# Shaping an antibody against a Borreliaceae cytosolic protein

The surface covered by the binder is mostly helical, with a patch of hydrophobic side chains bordered by charged residues, many of them lysines. It belongs to a cytosolic protein from Borreliaceae, of which this sequence may be a single domain. The binder is an antibody Fv, the paired variable domains of a heavy and a light chain.

Target: MRQEKTSKMPFNKVVDRRLKVFWVIQKLQHNYFKNKKKYSLKNVVMMVNSILEKKGFKTVTKRTIQSDIKNFEEIGLLKTNFNPLGKNNGSFTYYIINKTLEKIANKAISKTYFIQKKKT

Starting design: VH: EVKLEESGGGLVQPGGSMKLSCVASGFKVKVYAMNWVRQSPEKGLDWVAEINSIFLAGVTHYAESVKGRFTISRDDSKNSVYLQMNNLRPEDTGIYYCTPDDDALDYWGQGTLVTVSA VL: DVVMTQTPLSLPVSLGDQASISCRSSQSLVDSNGNTYLHWFLQKPGQSPKLLIYKVSNRFSGVPERFSGSGSGTDFTLKISRVEAEDLGVYFCSQDLELPITFGGGTKLEIK

All structures and effects on binding described here are computed, not measured. Numbering is sequential along each chain rather than following an antibody scheme.

At the start, heavy-chain Ile54, Phe55 and Leu56 in CDR-H2 cover the hydrophobic patch. Heavy-chain Asp101, Asp102 and Asp103 in CDR-H3 pair with target Lys103 and Lys107, while the light chain lies around target Ser110 and Lys111. Each design is made from, and compared with, the best design so far.

## Heavy-chain Met34 to Ile and Asp102 to Tyr

With these two mutations, computed binding goes up, and both are carried forward. Heavy-chain Asp102 forms a salt bridge with target Lys103. Tyrosine instead hydrogen-bonds to the backbone of target Thr100 and rests against Ile104, uses that suit a ring tipped with a hydroxyl. Heavy-chain position 34 makes no lasting target contact with either side chain. Tyrosine is therefore the likelier contributor, although neither mutation is tested alone.

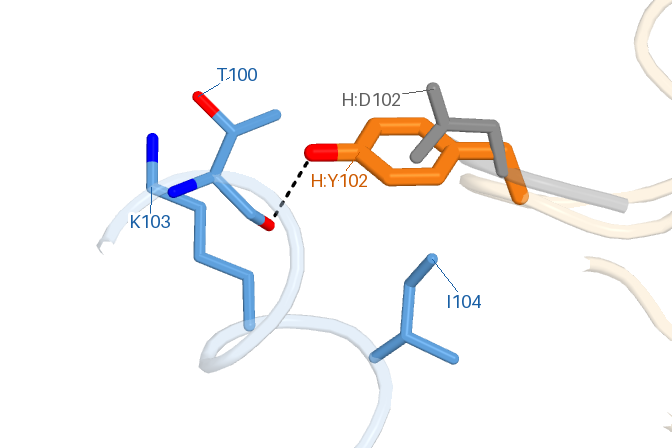
Heavy-chain Asp102 to Tyr beside target Thr100, Lys103 and Ile104, with the old side chain gray, the new one orange and target residues blue. Each close-up shows one of several predicted models, with close polar atoms joined by dashes; the text goes by what most predictions agree on, which may be fewer bonds.

## Heavy-chain Ala57 to Trp and light-chain Asp96 to Asn

This pair is expected to reduce affinity sharply and is discarded. Beforehand, heavy-chain Ala57 touches target Val14 and light-chain Asp96 forms a salt bridge with target Lys111. The variant cannot be placed reliably on the target. Tryptophan may be too bulky, the lost charge may matter, or both.

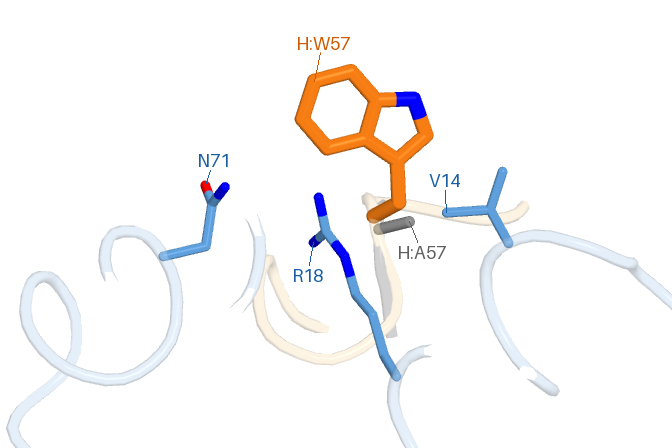
Heavy-chain Ala57 to Trp, laid onto the earlier design's pose near target Val14, Arg18 and Asn71.

## Heavy-chain Val31 to Thr

Computed binding stays about the same, so valine remains. Both side chains lie against target Ile75 and Leu101. Threonine has nearly the shape of valine, with a hydroxyl replacing a methyl, which probably explains why it is tolerated.

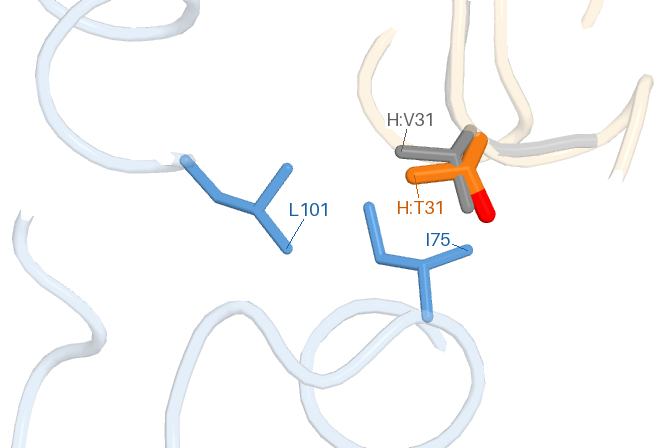
Heavy-chain Val31 to Thr next to target Ile75 and Leu101.

## Heavy-chain Tyr32 to Asp and light-chain Asn33 to Phe

Here computed binding goes down steeply, and neither mutation is kept. Heavy-chain Tyr32 covers target Ile104, and light-chain Asn33 only grazes target Ser110. No dependable arrangement emerges for the variant. A small charged group is plausibly a poor cover for isoleucine, but the phenylalanine could also be responsible.

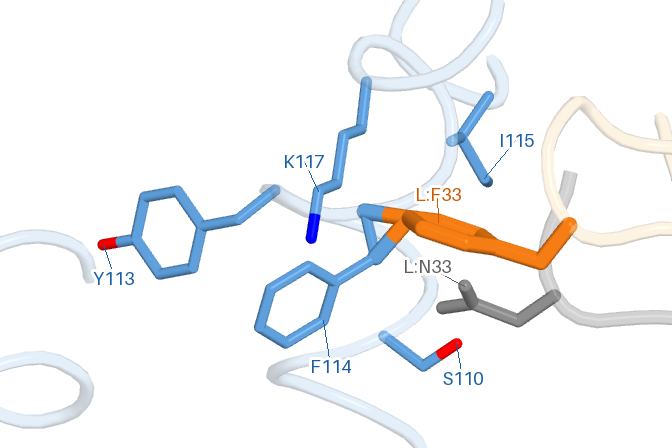
Light-chain Asn33 to Phe near target Ser110, Tyr113, Phe114 and Ile115.

## Heavy-chain Ile54 to Leu

This mutation is expected to leave affinity essentially unchanged and is not adopted. The backbone hydrogen bond to target Arg18 survives, as does contact with Ile75, while the side chain trades target Asn71 for Glu74. Light-chain Ser32 also gains a hydrogen bond to the backbone of target Phe114, without evident benefit. Either hydrophobic isomer seems to fit.

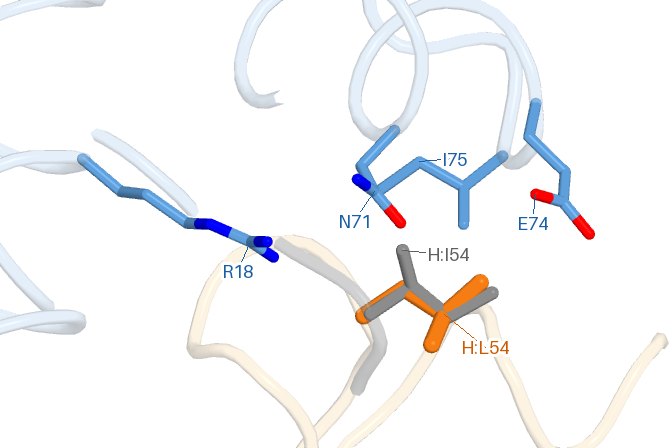
Heavy-chain Ile54 to Leu among target Arg18, Asn71, Glu74 and Ile75.

## Heavy-chain Lys30 to Phe and Ile54 to Thr, light-chain Asn35 to Tyr

Together these bring a large drop in computed binding and are dropped. Heavy-chain Lys30 normally pairs with target Glu74, heavy-chain Ile54 contacts target Asn71 and Ile75, and light-chain Asn35 brushes target Ser110. The variant's position on the target is uncertain. Phenylalanine cannot form the salt bridge and threonine offers less hydrophobic surface, but the three effects cannot be separated.

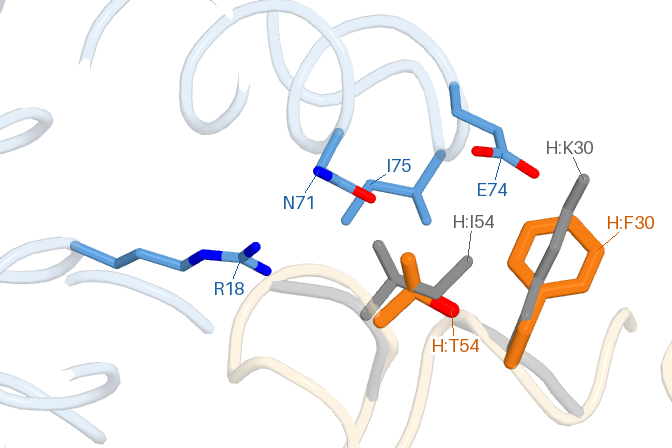
Heavy-chain Ile54 to Thr and Lys30 to Phe, laid onto the earlier design's pose by target Arg18, Asn71, Glu74 and Ile75.

## Heavy-chain Val31 to Thr, Ile54 to Leu and Asp103 to Gln

This combination is expected to enhance affinity and becomes the best design so far. Heavy-chain Thr31 keeps target Leu101 but leaves Ile75, while heavy-chain Leu54 reaches target Asn71, Glu74 and Ile75. Heavy-chain Gln103 retains the aspartate's backbone hydrogen bond to target Lys107, and light-chain Ser32 again bonds to target Phe114.

The first two mutations are each neutral alone, which points to the glutamine or to a joint effect. The contacts do not show why it would help.

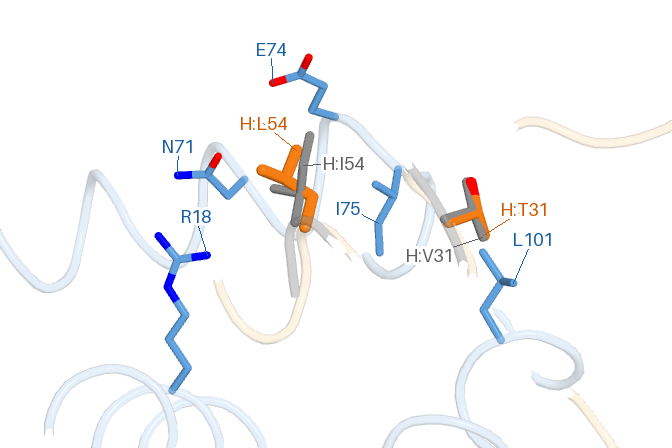
Heavy-chain Ile54 to Leu and Val31 to Thr with target Arg18, Asn71, Glu74, Ile75 and Leu101.

## Light-chain Asp31 to Glu, Asn35 to Thr and Leu97 to Ile

Computed binding goes down a long way, so all three are set aside. Light-chain Glu31 keeps the hydrogen bond to target Ser110 and adds contacts with Lys111. Light-chain Thr35 loses touch with the target, and light-chain Ile97 only skims target Lys8 and Lys111.

The binder also shifts, breaking the salt bridge from light-chain Asp96 to target Lys111 and the hydrogen bonds from heavy-chain Tyr102 to target Lys107 and light-chain Ser32 to target Phe114. Even conservative mutations, it seems, can disturb the wider fit.

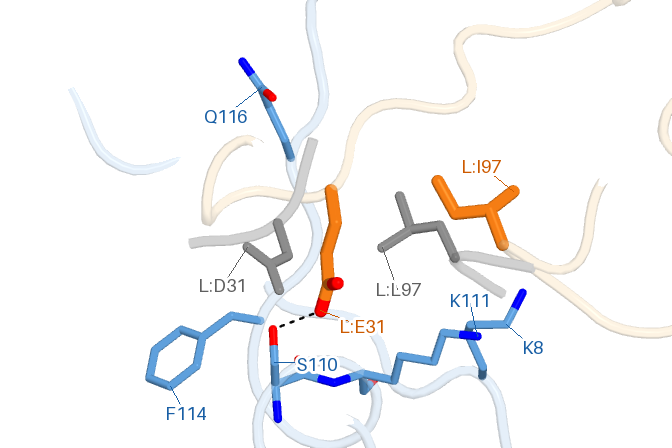
Light-chain Asp31 to Glu and Leu97 to Ile near target Lys8, Ser110, Lys111 and Phe114.

## Light-chain Ser32 to Pro

Proline makes computed binding go up and joins the best design so far. It gives up serine's hydrogen bond to the backbone of target Phe114 but nestles against both Phe114 and Lys111. Light-chain Asp31 gains packing with target Ser110 and Lys111, and light-chain Asn33 now bonds to the Ser110 backbone. Because proline restricts the backbone, it may hold CDR-L1 in a favorable shape. The predicted gain comes despite a lost salt bridge between light-chain Asp96 and target Lys111.

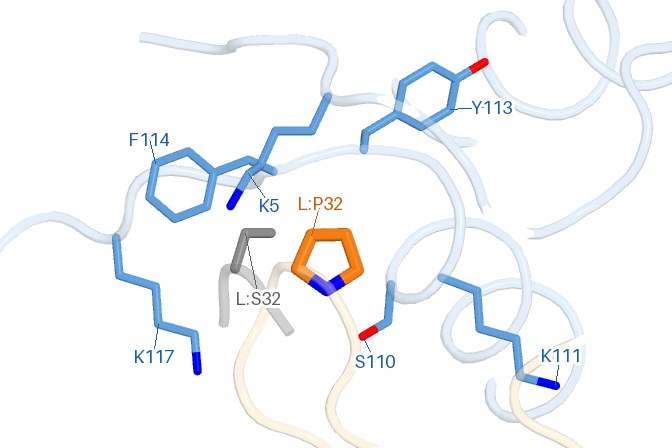
Light-chain Ser32 to Pro beside target Ser110, Lys111, Tyr113 and Phe114.

## Heavy-chain Thr31 to Phe

The mutation is expected to reduce affinity, and threonine stays. Phenylalanine still meets target Leu101, but the binder moves. Heavy-chain Phe55 gains hydrophobic contacts, whereas heavy-chain Lys30 loses its salt bridge to target Glu74 and heavy-chain Tyr32 leaves target Leu101. The ring appears too large for a site that accepts valine and threonine.

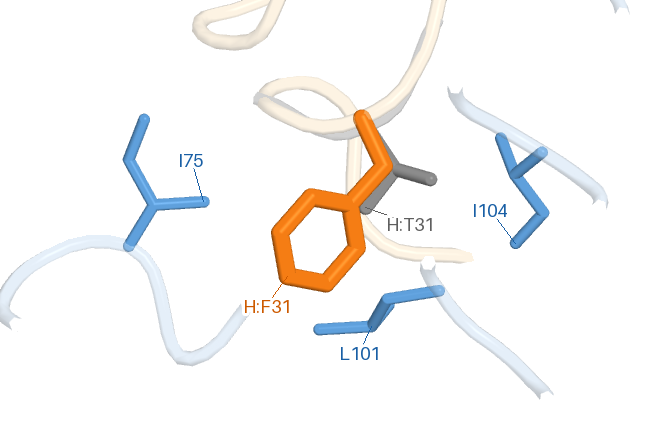
Heavy-chain Thr31 to Phe, with the old binder laid onto the new pose, near target Ile75, Leu101 and Ile104.

## Heavy-chain Tyr32 to His

With histidine, computed binding goes down, so tyrosine is retained. Tyrosine spans target Leu101 and Ile104, but the smaller, more polar ring reaches only Ile104. Heavy-chain Thr31 also loses target Leu101, and heavy-chain Tyr102 loses its hydrogen bond to target Thr100. A salt bridge gained between light-chain Asp96 and target Lys107 does not compensate. The larger ring probably supports this whole cluster.

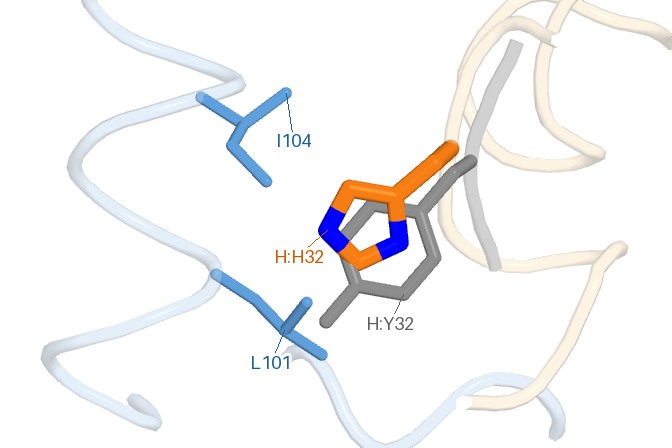
Heavy-chain Tyr32 to His against target Leu101 and Ile104.

## Heavy-chain Lys30 to Ala and light-chain Asp96 to Lys

These mutations are expected to reduce affinity greatly and are not kept. Heavy-chain Lys30 pairs with target Glu74, and light-chain Asp96 makes a backbone hydrogen bond to target Lys111. The variant has no trustworthy modelled placement. Alanine removes a salt bridge, while the new lysine brings positive charge toward target lysines. Either could account for the result.

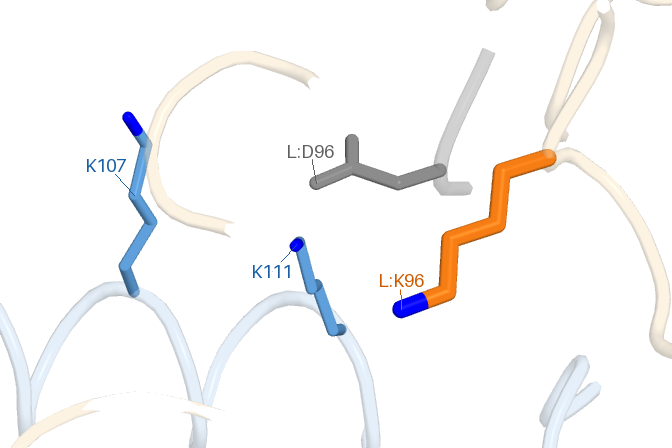
Light-chain Asp96 to Lys near target Lys107 and Lys111.

## Light-chain Asn33 to Asp

Computed binding goes down drastically, and asparagine stays. In the best design so far, it hydrogen-bonds to the backbone of target Ser110, Tyr113 and Ile115, whereas aspartate makes only glancing contact with Ser110. Heavy-chain Tyr32 and Tyr102 lose contacts too. The two side chains are alike in size, but only the amide can donate hydrogen bonds. A carboxylate facing backbone carbonyl oxygens would be repelled, a likely reason for the loss.

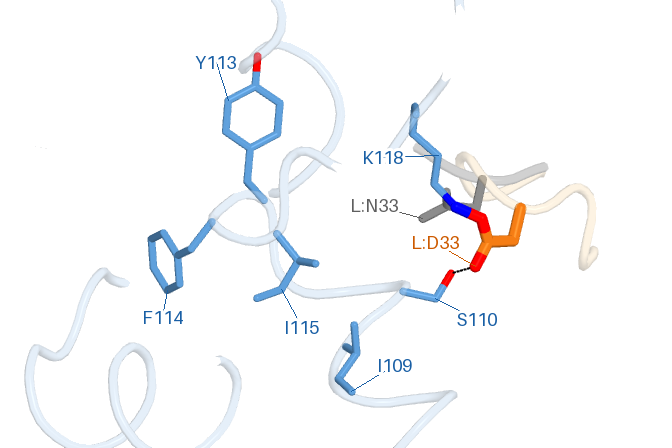
Light-chain Asn33 to Asp beside target Ser110, Tyr113, Phe114 and Ile115.

## Heavy-chain Thr31 to Ala, light-chain Asn35 to His and Leu97 to Phe

This set is expected to reduce affinity and is left behind. Heavy-chain Ala31 still touches target Leu101. Light-chain His35 loses asparagine's hydrogen bond to target Ser110, although light-chain Asn33 gains one there. Light-chain Phe97 replaces leucine's packing against target Lys8 with slight contacts. The larger light-chain residues may fit poorly, but no mutation is isolated.

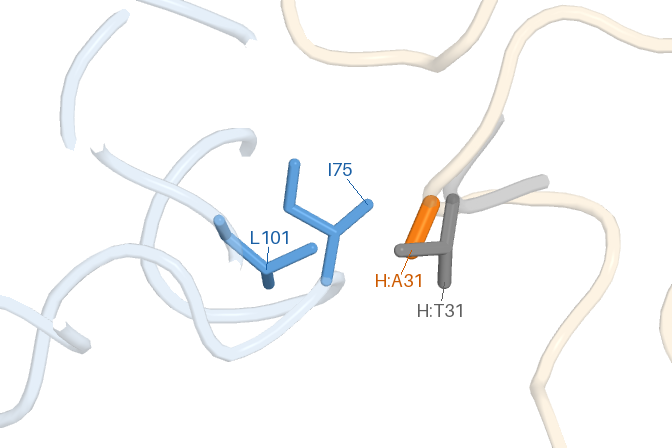
Heavy-chain Thr31 to Ala near target Ile75 and Leu101.

## The best design and what the target wants

The best design overall is the one that introduces light-chain Ser32 to Pro. It also carries heavy-chain Val31 to Thr, Met34 to Ile, Ile54 to Leu, Asp102 to Tyr and Asp103 to Gln. Its interface is modelled with confidence, and its predicted binding is far stronger than at the start.

Final design: VH: EVKLEESGGGLVQPGGSMKLSCVASGFKVKTYAINWVRQSPEKGLDWVAEINSLFLAGVTHYAESVKGRFTISRDDSKNSVYLQMNNLRPEDTGIYYCTPDYQALDYWGQGTLVTVSA VL: DVVMTQTPLSLPVSLGDQASISCRSSQSLVDPNGNTYLHWFLQKPGQSPKLLIYKVSNRFSGVPERFSGSGSGTDFTLKISRVEAEDLGVYFCSQDLELPITFGGGTKLEIK

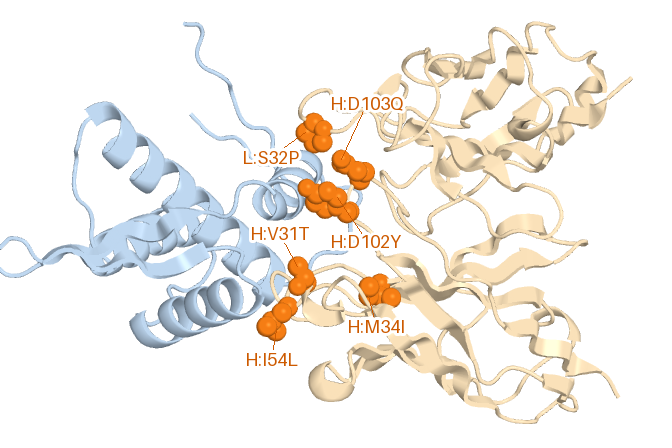
The whole final complex, with the target pale blue, the binder pale orange and side chains that differ from the start as orange spheres.

On the heavy-chain side, the predictions favor a hydrophobic core. Leucine or isoleucine suits heavy-chain position 54. Heavy-chain Phe55 and Leu56, never varied, cover target Val15, Leu19, Phe22 and Phe72. Tyrosines at heavy-chain positions 32 and 102 and a compact residue at 31 suit the stretch from target Thr100 to Ile104. At the edges, heavy-chain Lys30 and Asp101 meet the opposite charges of target Glu74 and Lys107, and glutamine at heavy-chain 103 belongs to the favored combination.

On the light-chain side, the predictions favor proline at 32 and the hydrogen-bond donor asparagine at 33, with Asp31, Asn35 and Asp96 retained around target Ser110 and Lys111. They argue against aspartate at light-chain 33, phenylalanine at heavy-chain 31 and histidine at heavy-chain 32. Replacing heavy-chain Lys30 or light-chain Asp96 also looks risky, though that evidence comes only from combined mutations.